# Side-chain edits in a minibinder against LptC

The binder covers a stretch of the target that runs from a short helix, through a loop, into an exposed β-strand. The target is the LPS export ABC transporter periplasmic protein LptC from a Gemmatimonadota bacterium, and the binder is a 91-residue miniprotein. All structures and outcomes here are model predictions, and none has been tested by experiment.

Target sequence: MSRIHARYGGRAALVGLLLLVAGCEETTTTNVVSEELVRLEADNLVLGMEHEITQSGVRYAQLHADTAYYYQNEGKYELHQLSLVVYTTTGVERATMTSEWGELTEANESMIARRNVVLLLPDRDGKLETSELHYDPVNERFWSDSATVFTEGTRVTRGTGFESDLNFQNVSVTGASIRGRSPLRF

Starting binder: IKSVEVVRTPNGRLFVIIRAKNQILIMKLPILDENKLYSLPQTYGLDGSDVHITINAYRDDKYVYIRVILEYKDENGKDVYLEYEFEVPLQ

Backbone model:
């Protein structure tokens, strides 16, 4: 308790005197009015959001968003300019995902990423691009039902979606084209 | 934590603004019934720490009284306790 005490120590030690100062002096509202806050529909706004996702007490992932809007009635965050870094159990970055928009459900930490979704898998020189990506911790998978392009080195696979386990050990592009307008391998 | 402030908008809503080194948290207060005590606990990750935030709010017929309490561990693992108090006229 004896740490950094902005106003606490003075208020606690001199209760009668500090209360009179606080009770008599103004917290002026004329200096801190913002018209932009009138339009805020969310309950909380976070600039520079950081959120850690754990599995069995071990850090699994770190989420960042430039802007996050929290809607208490829905228990959801609306995220803008988001990134997600997925870690190994030893703390090495295994995957990085970015998108322009996202939604995080607070109760179970499920997430939807939308618009310019890019997933990087450095261990396999992989880049996966799609318009929508789902993180589903309940069923322990990542998936998309949107057009997907997966590049591994020189190999490019195109399909109508993808699915993967949470550690990206088994990444599968669904609906992949067998006929070659792309350099698919068989 | 760099600062804590309370803002009232032209339509009478109150917001608590917490500025950290690289983050800003803006929390909209519920509409307060007269002579009712509100305690609004939340936890946010700010500046690499889980910051426990408690907003206590109370209004009478003239003022809203707001106490913002922050509890977290600093970069050295040391406990930090910060308390901010505000009196805001009901106009």
């Amino acid at each position: 308790m004896s740490r950094i005490h902005a106003r606490y120590g003075g208020r606690a030690a001199l209760v009668g005197l500090l209360l009179l100062v606080a009770g008599c002096e103004e917290t002026t509202t004329t200096n801190v009015v913002s018209e932009e806050l009138v339009r805020l529909e969310a309950d909380n706004l976070v600039l520079g959001m950081e959120h850690e996702i754990t599995q069995s007490g071990v850090r699994y992932a770190q989420l960042h968003a430039d802007t996050a809007y929290y809607y208490q009635n829905e228990g959801k965050y609306e995220l803008h300019q988001l990134s997600l870094v997925v870690y190994t159990t030893t703390g090495v970055e295994r995957a990085t995902m970015t998108s322009e928009w996202g939604e995080l459900t607070e109760a179970n930490e499920s997430m939807i990423a939308r618009r310019n979704v890019v997933l990087l898998l450095p261990d396999r020189d992989g880049k996966l691009e799609t318009s929508e990506l789902h993180y589903d911790p309940v069923n322990e998978r990542f998936w998309s039902d949107s057009a997907t392009v997966f590049t591994e080195g020189t190999r490019v696979t195109r399909g109508t979606g993808f699915e993967s386990d949470l550690n990206f050990q088994n990444v599968s592009v669904t609906g992949a084209s067998i006929r070659g307008r792309s350099p698919l391998r068989f | 934590i760099k600062s804590v402030e309370v803002v009232r908008t032209p339509n009478g809503r109150l917001f608590v603004i917490i500025r950290a080194k690289n983050q800003i948290l803006i929390m909209k207060l519920p509409i307060l019934d007269e002579n009712k005590l509100y305690s609004l606990p939340q936890t946010y990750g700010l500046d690499g720490s889980d910051v426990h935030i408690t907003i206590n709010a109370y209004r009478d017929d003239k003022y809203v009284y707001i106490r913002v309490i922050l509890e977290y561990k600093d970069e050295n693992g040391k406990d930090v306790y910060l308390e901010y108090e505000f009196e805001v006229p009901l106009q």

Binder strand 3 pairs with the target strand, with I24, I26 and K28 making backbone hydrogen bonds to target L47, L45 and D43. Binder T9, P10 and F15 rest against the helix at target L37 and V38, while binder Q42 and Y44 hydrogen-bond to target N44. Each round edits the best design so far, called the parent.

## Round 1: P10V+K78E+P89D

P10V+K78E+P89D is predicted to be binding-neutral. Valine in the binder's loop only grazes target V38, where proline packed, and binder Q23 stops packing on target G48. Positions 78 and 89, in strand 7, stay clear of the target. The starting design remains the parent.

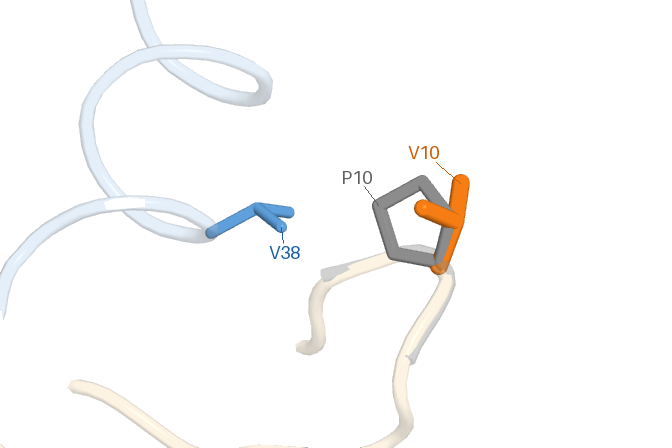
P10V near target V38, with the old side chain in gray, the new one in orange and target residues in blue. The close-ups each come from a single predicted structure, whose polar contacts are dashed; the text follows the consensus of the predictions, so the two can differ.

## Round 2: E5R+R8K+I26M

E5R+R8K+I26M lowers predicted affinity and is dropped. In strand 1, R5 gains a hydrogen bond to target T30 and K8 packs on target T29. M26 keeps its backbone pairing but trades target L37 for L47. Losing that link to the helix may outweigh the gains, though the edits are not separated here.

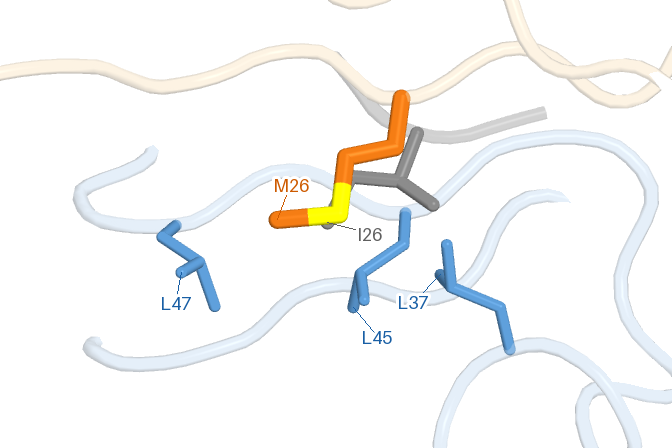
I26M with target L37, L45 and L47.

## Round 3: V7I

The V7I variant is modelled to bind about as well as the parent. Valine in strand 1 skims target V33 and L37, whereas the longer isoleucine packs on L37. This added hydrophobic contact brings no evident benefit, and V7 stays.

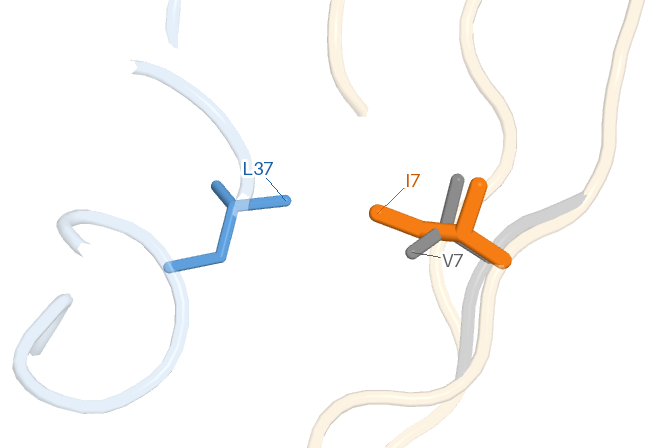
V7I beside target L37.

## Round 4: D79A+L82I+E87Q

The binder bearing D79A+L82I+E87Q performs like the parent in the predictions and is not kept. Within strand 7, A79 loses a faint contact with target R3, I82 loses leucine's packing on target A6, and position 87 remains unengaged. These contacts near the target's N-terminus appear dispensable.

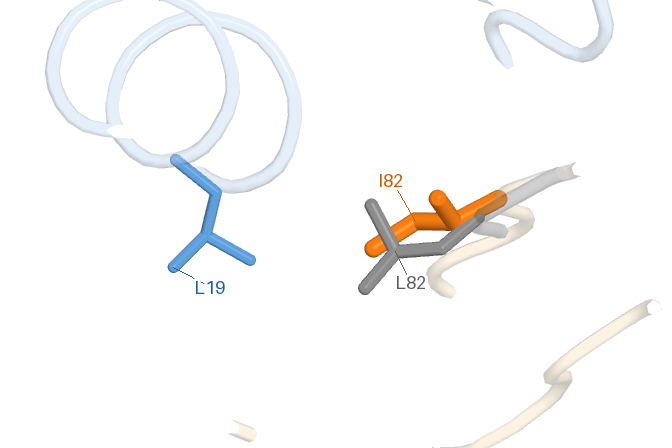
L82I, shown with target L19.

## Round 5: E5R+T9Y+E83W

The E5R+T9Y+E83W variant shows far poorer predicted binding and is discarded. Threonine 9 packed on both target L37 and V38, but tyrosine holds only L37. R5 and W83 find no stable partner, although binder N11 gains a hydrogen bond to the target V38 backbone. The bulky ring may fit poorly against the helix, but any of the three edits could contribute.

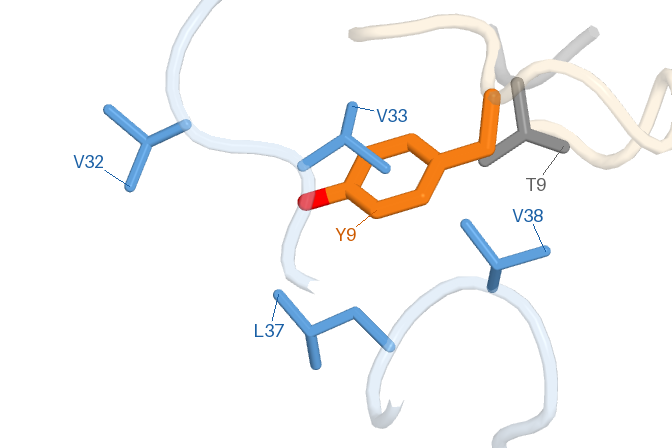
T9Y with target V32, V33, L37 and V38.

## Round 6: I26V

I26V is computed to be neutral for binding. Valine retains the backbone bond and packing with target L45 but no longer reaches L37. A smaller β-branched residue thus seems tolerated, and loss of this L37 contact alone is unlikely to explain round 2. I26 is retained.

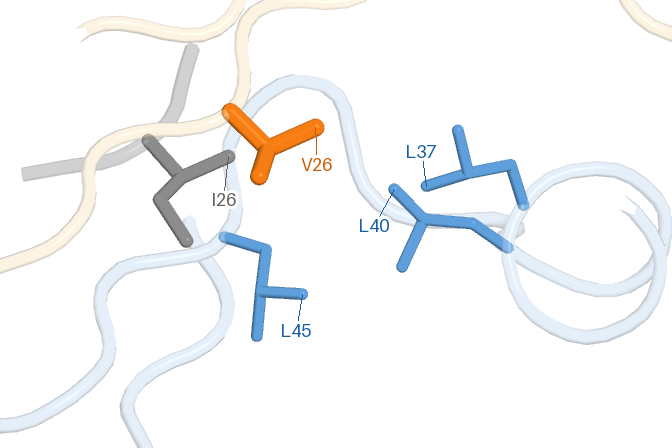
I26V with target L37, L40 and L45.

## Round 7: F86Q

F86Q leaves predicted affinity essentially unchanged. Phenylalanine in strand 7 has no lasting target contact, while glutamine packs on target I4, and binder N11 settles against target V38. Neither addition registers as a gain, and the parent stands.

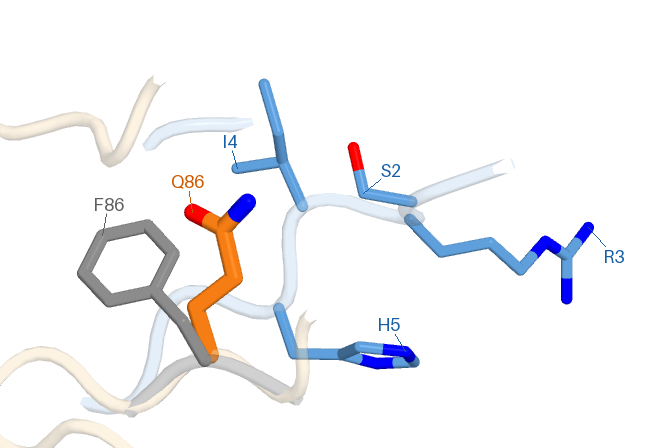
F86Q near target S2, R3, I4 and H5.

## Round 8: R8G+V80L+F86L

Versus the parent, R8G+V80L+F86L is predicted to be the weaker binder and is set aside. Positions 8 and 80 lose marginal contacts with target V33 and I4, L86 brushes target H5, and binder Q23 stops packing on target G48. Such small changes explain little. Glycine, a poor strand former, may loosen strand 1.

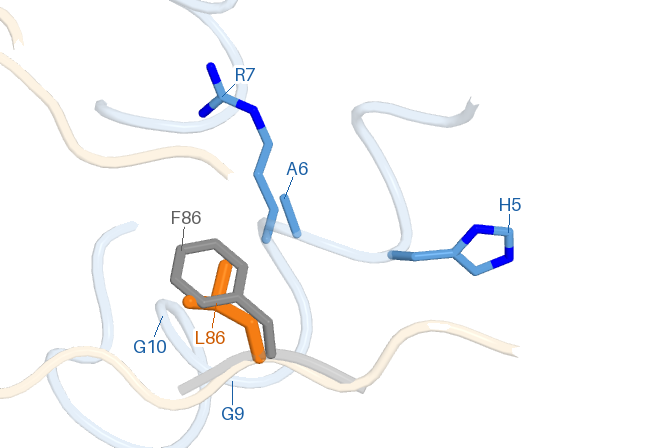
F86L with target H5, A6, R7, G9 and G10.

## Round 9: P10D

The binder bearing P10D matches the parent in the model. Aspartate gives up proline's packing on target V38 and makes no replacement contact. As round 1 also suggests, this loop position seems to contribute little. The edit is not carried forward.

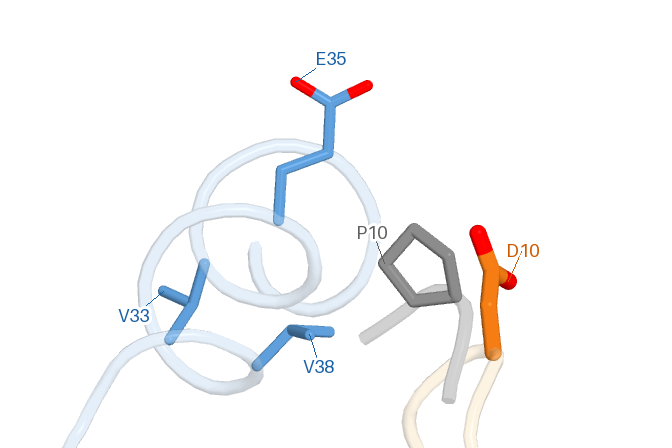
P10D with target V33, E35 and V38.

## Round 10: E87D

The E87D variant shows unchanged predicted binding. The edit shortens a strand 7 side chain while preserving its charge, and neither form engages the target. The starting design is still the parent.

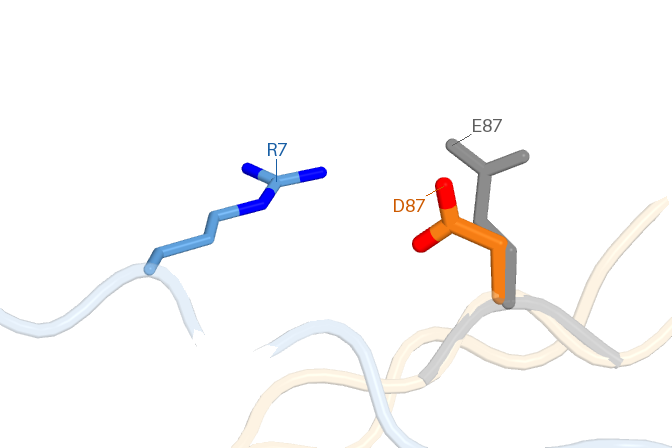
E87D, shown with target R7.

## Round 11: Y44F

Y44F is a predicted gain for binding and becomes the new parent. Removing the hydroxyl from this strand 4 residue ends its hydrogen bond to target N44, but the ring now packs on target Y77 as well as V46. The pose shifts, and binder R13 gains hydrogen bonds to the backbone of target L37 and L40, while binder K28 loses its bond to L40. Better nonpolar packing and the arginine's new hold on the end of the helix plausibly both help.

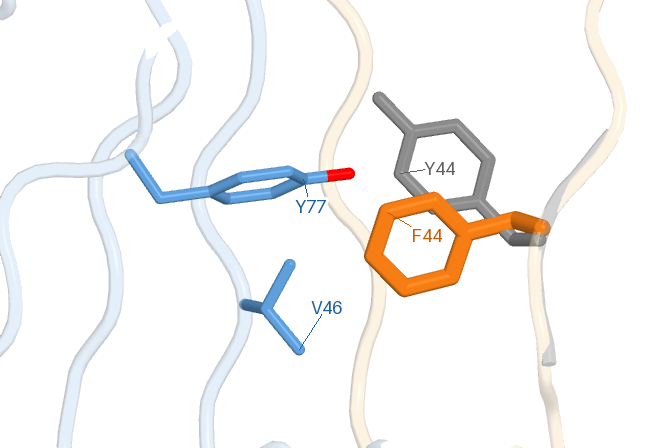
Y44F with target V46 and Y77.

## Round 12: R13Y+G45H+F86N

R13Y+G45H+F86N reduces computed affinity and is not adopted. Arginine in strand 2 packs on target V38 and bonds to the backbone of L37, V38 and L40; tyrosine does none of this, though binder K28 regains L40. Position 45 still grazes target E50, and position 86 loosens its contact with target I4. Arginine suits exposed backbone carbonyls, so its loss is the likeliest cause, though it is not isolated.

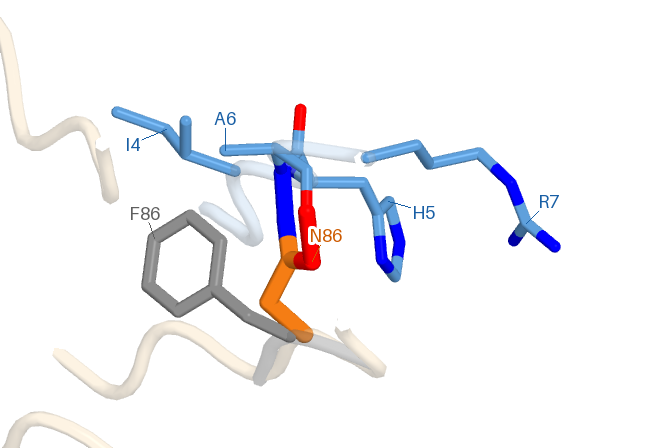
F86N with target I4, H5, A6 and R7.

## Round 13: V4D+E5M+Y84F

V4D+E5M+Y84F is expected to bind more weakly than the parent, which stays. Position 5 loses a slight contact with target I4, and position 84 its packing on target A6. Binder R13 also releases target L37 and L40 as K28 returns to L40. D4 makes no target contact, but aspartate is a poor strand former and might disturb the fold.

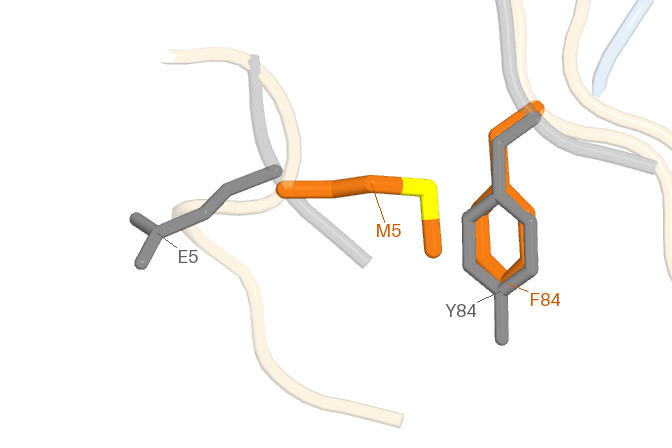
Y84F and E5M, with no target residue close enough to be drawn.

## Round 14: I26M

The binder bearing I26M alone falls far below the parent in the predictions and is rejected. Methionine keeps isoleucine's contacts with target L37 and L45 and adds L47. Binder M27 gains packing on target N44 and K28 regains target L40, but R13 loses its bonds to L37 and L40. Since valine was tolerated on the earlier parent, the long, unbranched side chain probably seats the binder less favorably, which would also fit round 2.

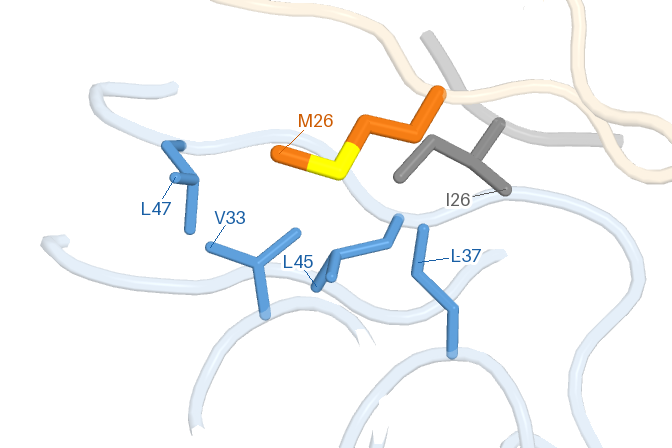
I26M with target V33, L37, L45 and L47.

## Round 15: P89E

The P89E variant shows about the same modelled binding as the parent. Neither proline nor glutamate at this strand 7 position holds the target, so the added charge has no stable partner there. P89 stays.

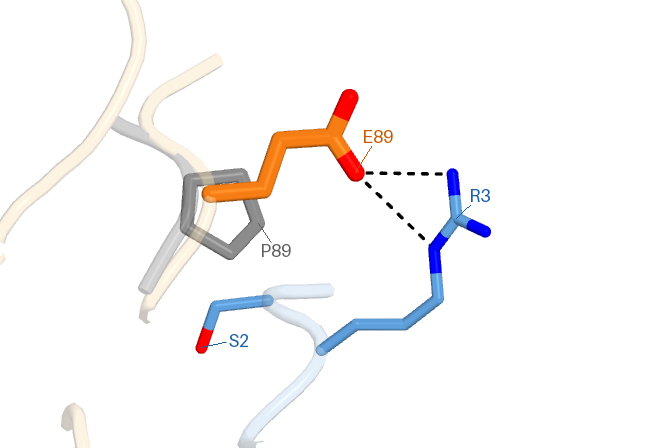
P89E, shown with target S2 and R3.

## Round 16: M27Q

M27Q is a predicted loss for binding and is dropped. Methionine in strand 3 lightly touches target D43 and N44, whereas glutamine hydrogen-bonds to N44. The contacts do not explain the loss; the bond may fail to repay the cost of stripping water from a polar side chain.

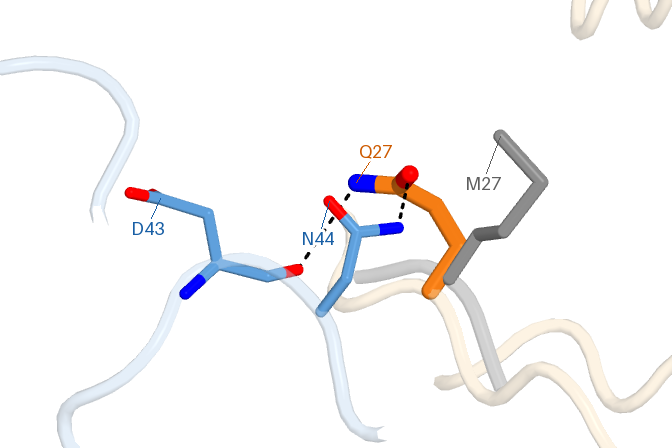
M27Q with target D43 and N44.

## Round 17: I1E+K28R+R67K

I1E+K28R+R67K raises predicted affinity and is kept. Lysine 28 packs on target D43, whereas arginine forms a salt bridge with it and hydrogen-bonds to the target A42 backbone, preserving the strand pairing. Position 1, at the N-terminus, and position 67, in strand 6, stay off the target. The guanidinium–carboxylate pairing is the likely source of the gain, although K28R is not tested alone.

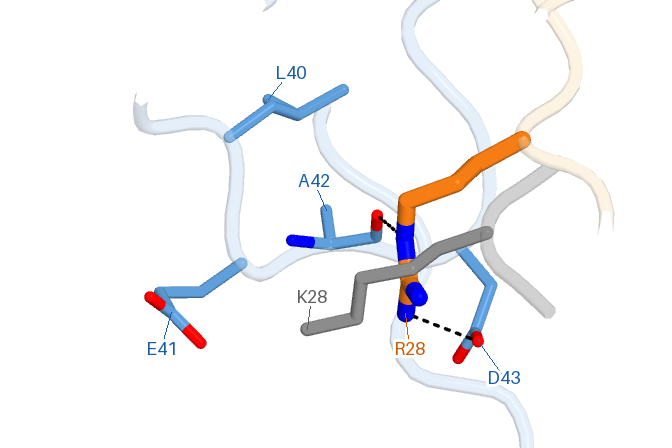
K28R with target L40, E41, A42 and D43.

## The final design

The best design overall carries I1E+K28R+Y44F+R67K. Its predicted binding is far better than that of the start, and its interface is modelled with confidence.

Final binder: EKSVEVVRTPNGRLFVIIRAKNQILIMRLPILDENKLYSLPQTFGLDGSDVHITINAYRDDKYVYIKVILEYKDENGKDVYLEYEFEVPLQ

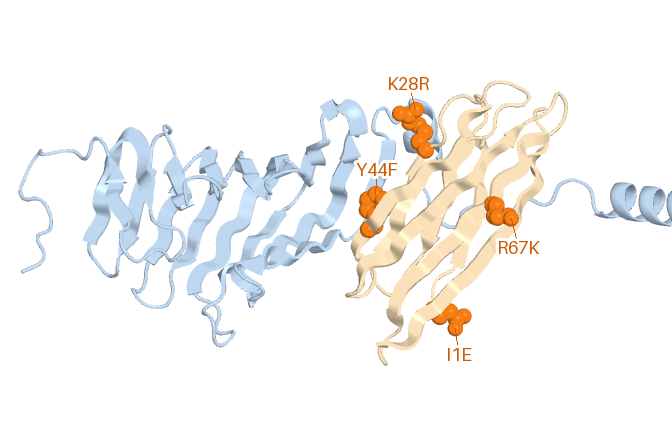
The final complex, with the target in pale blue, the binder in pale orange and side chains that differ from the start as orange spheres.

## What the target wants from a binder

The predictions favor a binder that pairs with the target strand at D43, L45 and L47 through positions 28, 26 and 24. Position 26 suits a compact β-branched residue, isoleucine or valine, and position 28 an arginine facing target D43. Position 44 does better with phenylalanine than tyrosine; in the final model the ring packs on target N44 and Y77, while binder Q42 hydrogen-bonds to N44.

At the helix, the models favor arginine at position 13 to engage the backbone of target L37, V38 and L40, supported by binder T9, N11 and F15. They disfavor methionine at 26 and glutamine at 27 and, less certainly because other edits accompany them, tyrosine at 9 or 13 and strand-weakening residues in strand 1. Position 10 and several strand 7 positions tolerate change without benefit. An added contact is not enough in itself, particularly when it comes with a pose that displaces R13.